Interviewer: The target is dephospho-CoA kinase from Granulicella: MLRVGLTGDLGSGKSTVAAMLAARGAVVLSSDEAARAMMQPGEAVYQSIVAHFGREVVAADGTLDRRKLAAIAFDPASPRVVELNAIVHPRVLAEQAKQVAMFTGTDKIVVVESALIFSAYGQTEAERRERFDRILLVIAPDEAKISRFVERVAGGRALSAEERAAVEADARRRLALQGTESHAAECLVVRNDGSLNALEAQVDKVWLDLISTPHPSPR

The starting minibinder is: SEAMRNAIAQIEFWFNVFADPDDDEYSARLIENLIKVRLKAQGISDESKEYAFLLDDFMEEWKELKRSR

Here is the predicted structure of the unmutated complex.
Amino acid sequence: MLRVGLTGDLGSGKSTVAAMLAARGAVVLSSDEAARAMMQPGEAVYQSIVAHFGREVVAADGTLDRRKLAAIAFDPASPRVVELNAIVHPRVLAEQAKQVAMFTGTDKIVVVESALIFSAYGQTEAERRERFDRILLVIAPDEAKISRFVERVAGGRALSAEERAAVEADARRRLALQGTESHAAECLVVRNDGSLNALEAQVDKVWLDLISTPHPSPR
Amino acid sequence: SEAMRNAIAQIEFWFNVFADPDDDEYSARLIENLIKVRLKAQGISDESKEYAFLLDDFMEEWKELKRSR
């Protein structure tokens, strides 16, 4: 079994990449889907949420009143998201570890799709390596950030085409060293910077690397 | 900026858990509140120019993602 973490920033296309991997035979486990399932009546997470936040977060039909819970937890004036994290995140991690363990000894590629790979799944590379053999990081370029950098460097002056190209190249180098790419050294990077066909070609390259990795040795 | 990366990652998780794909107005308010909560958790005063800039930047990024090409 090969254990793969799949992550990316908001709007990177992480879920599209997950679907492409599933189409090639990967087992994909979504952390937000696991959290939603655990919030159903009868689940331990549901019971803990109701015990902690009170019956006011329960709808008439016994389900969680999701809008009321969100309004309480994500209230900017008095946020309680840390309390919600403490209830939900450990249970999601435990359930996914259990689901991943079901494939021990198989030749499966098991992908955990989560926005939390660099946070709840481990604060250090060593901690993340305890859970994953590979991490896929989906990156989408931010052309608006480059344009704002160019405008700042120009300071209101008109730049020649050559000057603008040089400043844009410098902006791209700076973004490659910072932001979303700070974890790239520990990851296989998938660049979603164009068409769906271009993204699928990136996924094909990553898939070939994953299927060529020895499965029985590390875990 | 690793703290900012982690803040953005948690926003996406909770947005995906609580969003209503059939109610864009609610979903827009949800993501805005998640961003505000995260900026507060990072110690950025809600009266600062930095807060206003970051909130606007995140909201514009989210709006760009909603627009299909």

Designer: Every structure and change in binding here is a prediction, not a measurement.

Interviewer: What happens when the binder takes Q10E in helix 1 and F53E in helix 3?

Designer: The pair is predicted to boost binding. Q10 hydrogen-bonds to target N85, whereas E10 bonds to and rests against target H89, keeping contact with L116. Position 53 only grazes a target arginine either way, and binder D57 loses its salt bridge to target R148. A carboxylate may suit the histidine, but neither mutation can be credited alone. This mutant becomes the template, the design that further mutations build on.

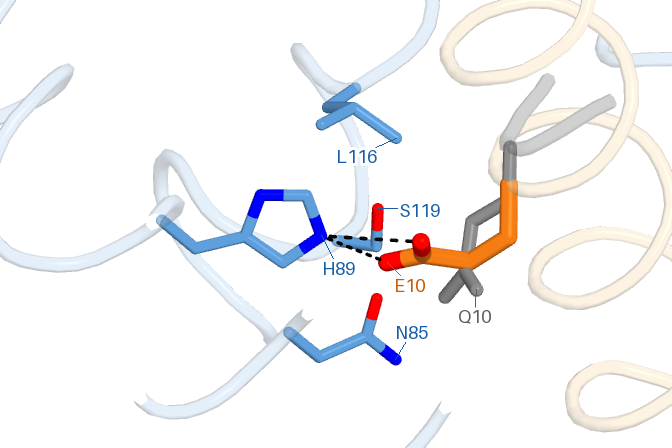
Q10E with target N85, H89, L116 and S119, showing the old side chain in gray, the new in orange and target residues in blue. The close-ups each come from a single predicted structure, whose polar contacts are dashed; the description keeps to bonds found in a majority of the models.

Interviewer: What about R5L, in helix 1?

Designer: Predicted binding is about the same, so the template stays. Arginine touches target G179 and hydrogen-bonds to S182, while leucine finds no lasting partner. Binder N6 gains a hydrogen bond to target Q123, which may compensate.

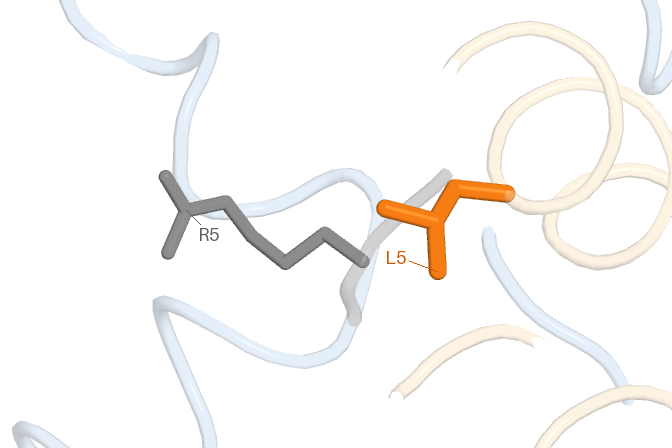
R5L, with the old binder laid onto the new pose and no target residue near enough to draw.

Interviewer: And E61Q with E64P, in helix 3?

Designer: They make little predicted difference and are not kept. Q61 still lies against target K145 but lacks the charge for glutamate's salt bridge. Proline gives up a marginal contact with target R148. It usually disrupts helices, but may be tolerated this near the chain's end.

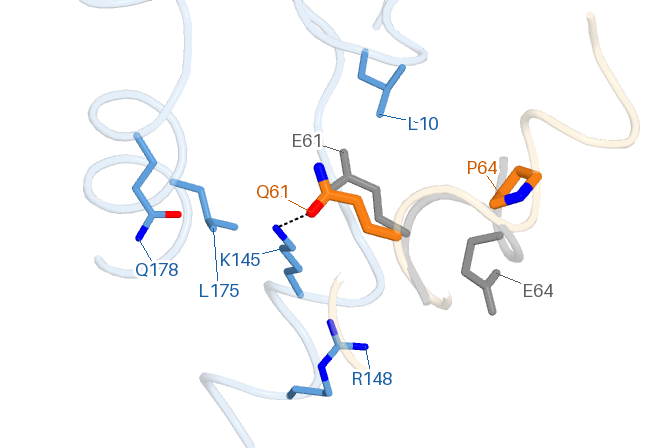
E61Q and E64P with target L10, K145, R148, L175 and Q178.

Interviewer: What does E60G do in that helix?

Designer: It leaves predicted binding essentially unchanged, and E60 stays. Glutamate leans on target R148 and R152, while glycine only brushes R148. Binder D57 regains its salt bridge to R148, so one acid may be covering for another.

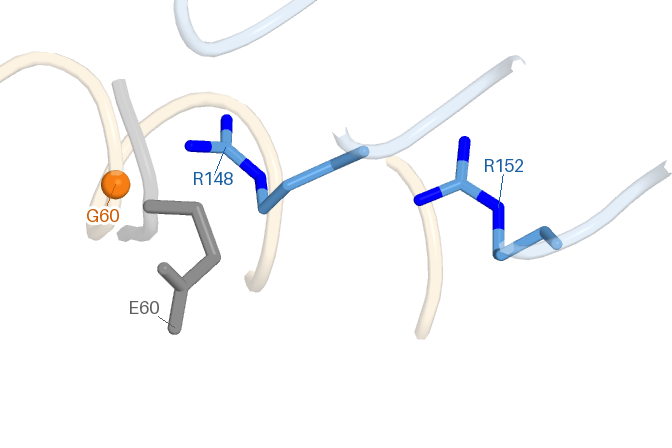
E60G with target R148 and R152.

Interviewer: Back in helix 1, how does E12I fare?

Designer: Binding is predicted to hold steady, and the template stands. E12 forms a salt bridge with target K14 and a hydrogen bond to the backbone of target L10. Isoleucine loses both, but still touches L10 and A115 and adds D9 on the target. Nonpolar packing may substitute for the polar links.

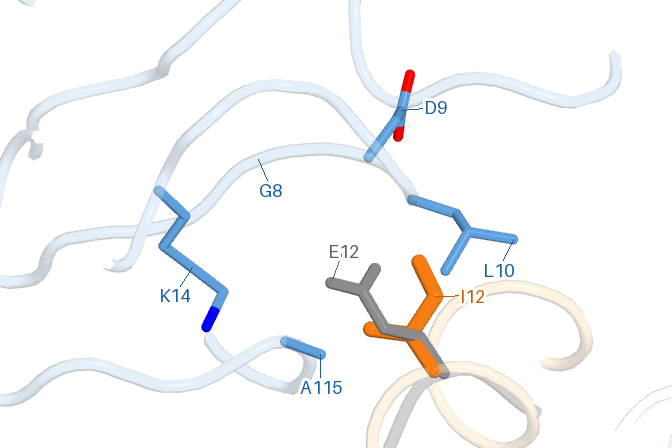
E12I with target G8, D9, L10, K14 and A115.

Interviewer: And L34A, in helix 2?

Designer: This is predicted to diminish binding, so leucine stays. Both side chains reach target F74, but with alanine, neighboring binder L30 loses its contact with that ring. Helix 1 contacts shift too, with binder V17 losing a backbone hydrogen bond to target R66. Leucine's bulk probably supports a snug hydrophobic fit around F74 that a methyl group cannot maintain.

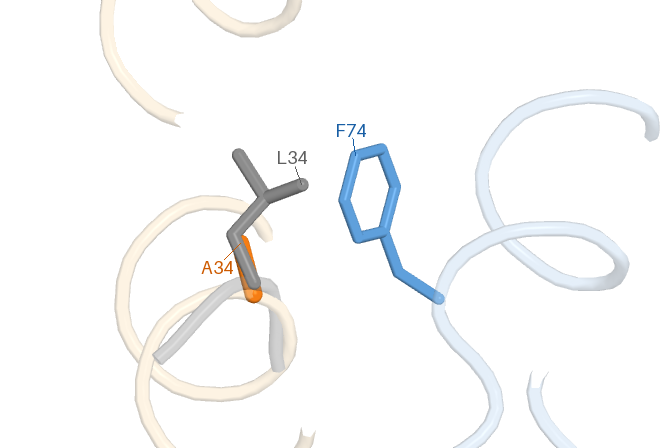
L34A with target F74.

Interviewer: What comes of F58H, in helix 3?

Designer: No real change in binding is predicted, and it is set aside. Phenylalanine rests on target Q178, while the smaller, more polar histidine has no stable contact. Binder E10 also switches its hydrogen bond from target H89 to N85, suggesting that either partner can serve.

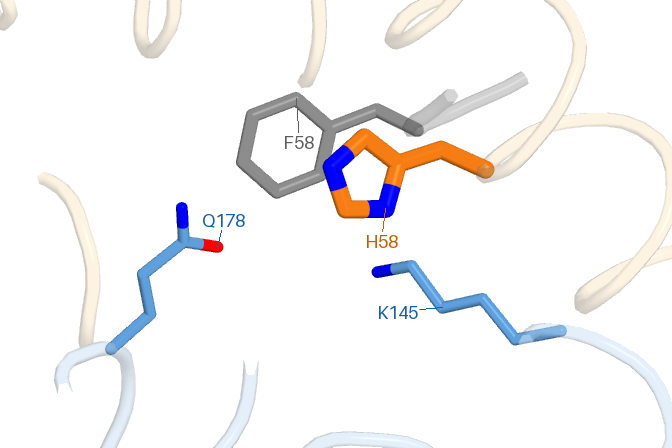
F58H with target K145 and Q178.

Interviewer: How about R5S?

Designer: This mutant is level with the template in predicted binding and is not adopted. Serine only skims target Q178, G179 and T180, and lacks arginine's hydrogen bond to S182. Together with R5L, this suggests the arginine's contacts add little.

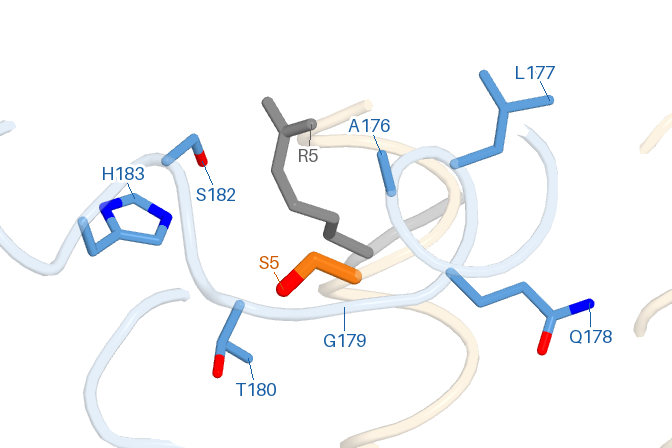
R5S with target residues including Q178, G179, T180 and S182.

Interviewer: What does W14H do in helix 1?

Designer: Predicted binding hardly moves, and W14 stays. Tryptophan spreads across target M39, F74, L84, N85, V88 and H89. Histidine keeps just the F74 packing and the hydrogen bond to N85, which a ring nitrogen in either residue can supply. Those may be the important parts, though the contacts don't explain why losing the rest costs so little.

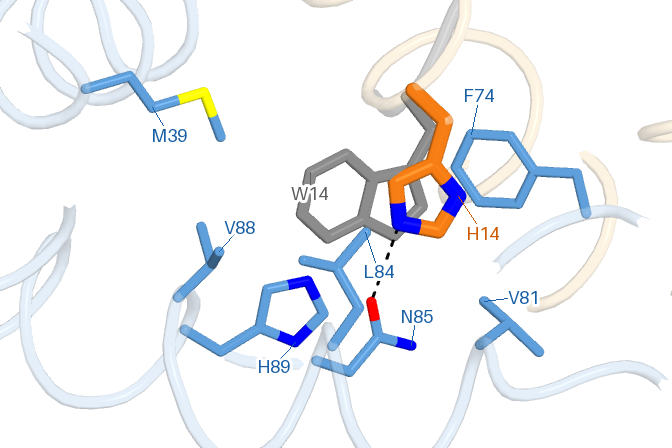
W14H with target M39, F74, V81, L84, N85, V88 and H89.

Interviewer: And E12M?

Designer: The prediction is for similar binding, so the template is unchanged. Like isoleucine, methionine lies against target D9, L10 and A115 without glutamate's bridge to K14. Elsewhere, binder E53 gains a salt bridge to target R174. Position 12 apparently does not need a charge.

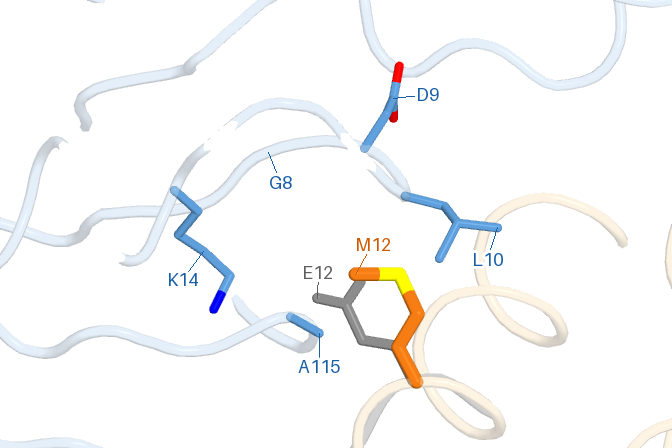
E12M with target G8, D9, L10, K14 and A115.

Interviewer: What about E64D, near the end of helix 3?

Designer: It is predicted to be neutral for binding and is not carried forward. Glutamate scarcely reaches target R148, whereas the shorter aspartate forms a salt bridge with it. Water may compete for these charges enough to cancel the benefit.

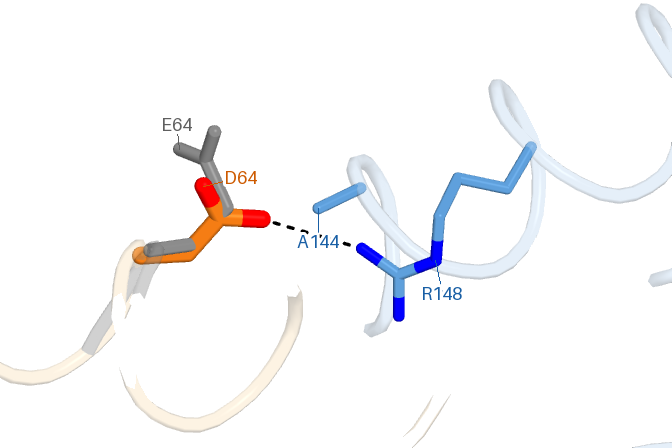
E64D with target A144 and R148.

Interviewer: How does L30Y in helix 2 do alongside F58E in helix 3?

Designer: Together they are predicted to diminish binding sharply, and both are dropped. In the template, L30 touches target F74 and F58 touches target Q178. The mutant cannot be placed reliably on the target, so its contacts are unknown. Tyrosine might crowd F74, or a charge at 58 might unsettle the binder's fold, but the effects cannot be separated.

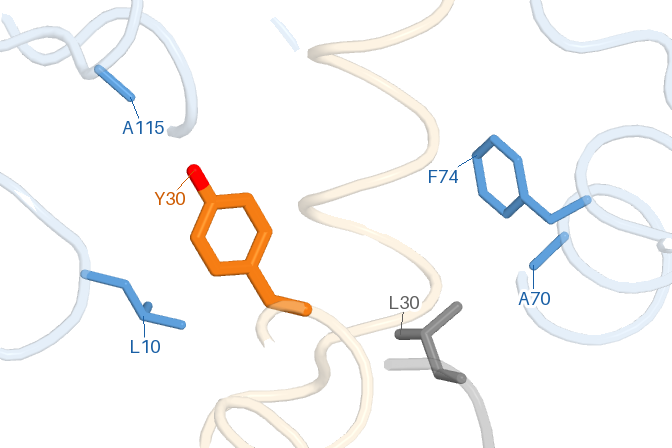
L30Y, with the mutant laid onto the template's pose beside target L10, A70, F74 and A115.

Interviewer: And R38F, in helix 2?

Designer: That mutation is predicted to boost binding. Arginine has no persistent target contact, while phenylalanine settles against target V81, plausibly extending the hydrophobic patch around F74. Farther off, binder S1 gains a backbone hydrogen bond with target G179 and binder R5 meets target F118, so the benefit may not be wholly local. R38F joins Q10E and F53E in the template.

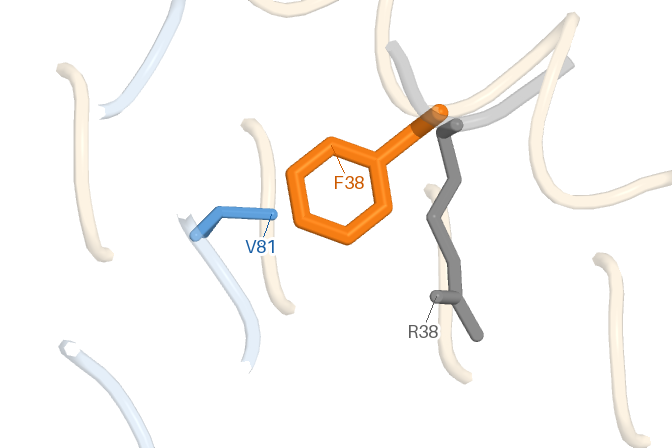
R38F with target V81.

Interviewer: What follows from N6L in helix 1 with E60Y in helix 3?

Designer: Predicted binding stays close to the new template's, and neither is kept. Leucine sits against target F118 and S119, which asparagine only grazes. Tyrosine still touches target R152 but forfeits glutamate's salt bridge to it. A gain and a loss may cancel, or both may be unimportant.

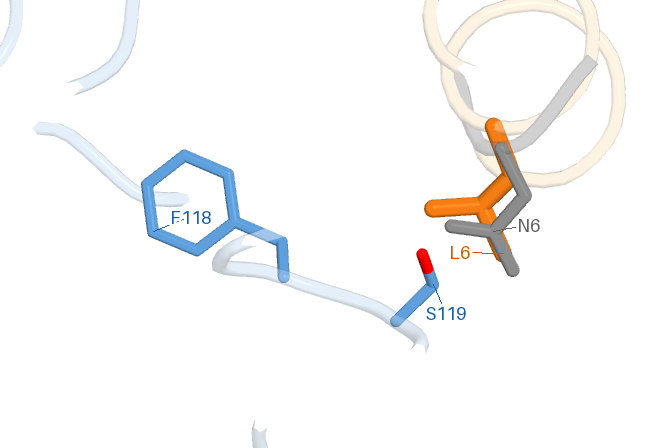
N6L with target F118 and S119.

Interviewer: And E10K in helix 1 with E50S in helix 3?

Designer: This pair is predicted to diminish binding greatly, so the template stands. Lysine loses E10's hydrogen bond and packing with target H89 and hardly reaches L116. Serine loses E50's contact with target L177, and binder S1 and M4 give up links to target G179 and Q178. A long, positive side chain may fit poorly beside H89, but E50S could share the blame.

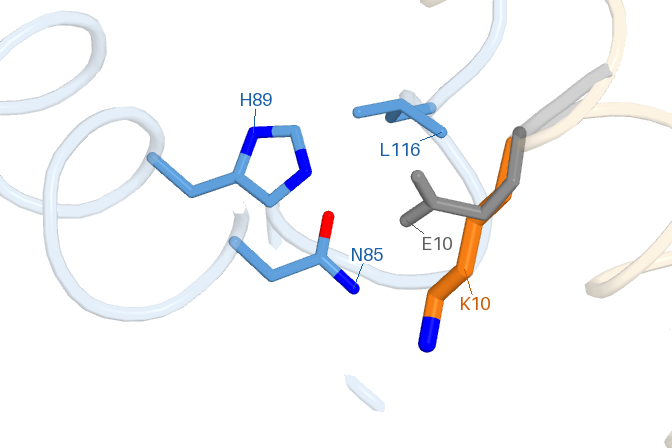
E10K with target N85, H89 and L116.

Interviewer: Which design is best overall?

Designer: The one carrying Q10E, R38F and F53E, which together are predicted to boost binding greatly over the start. Its sequence is: SEAMRNAIAEIEFWFNVFADPDDDEYSARLIENLIKVFLKAQGISDESKEYAELLDDFMEEWKELKRSR

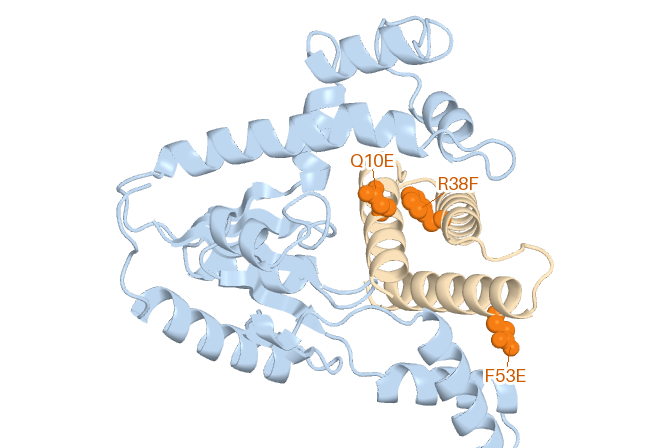
The final complex, with the target in pale blue, the binder in pale orange and the side chains from Q10E, R38F and F53E as orange spheres.

Interviewer: So what does this target want from a binder?

Designer: The predictions favor substantial hydrophobic side chains around target F74 and V81. The clearest evidence comes from single mutations in the binder: leucine does better than alanine at 34, and phenylalanine better than arginine at 38. Binder W14, F18, L30 and V37 also surround F74, while F13 and V17 cover the target helix around D32. Of these, only W14 is mutated alone, and histidine is tolerated there.

At binder position 10, the favored design has glutamate, a hydrogen-bond acceptor within reach of target H89 or N85. Acids also face the target's arginines: binder D20 and D23 pair with R67, E53 with R173 and R174, D57 with R174, and E60 with R152. Individual salt bridges can be dispensable, though, and the mutations at binder positions 5, 6, 12, 60, 61 and 64 leave predicted binding about where it is.

The predictions argue against trimming L34 to alanine, combining L30Y with F58E, or combining E10K with E50S. They favor keeping the hydrophobic cover over target F74 intact and extending it toward V81.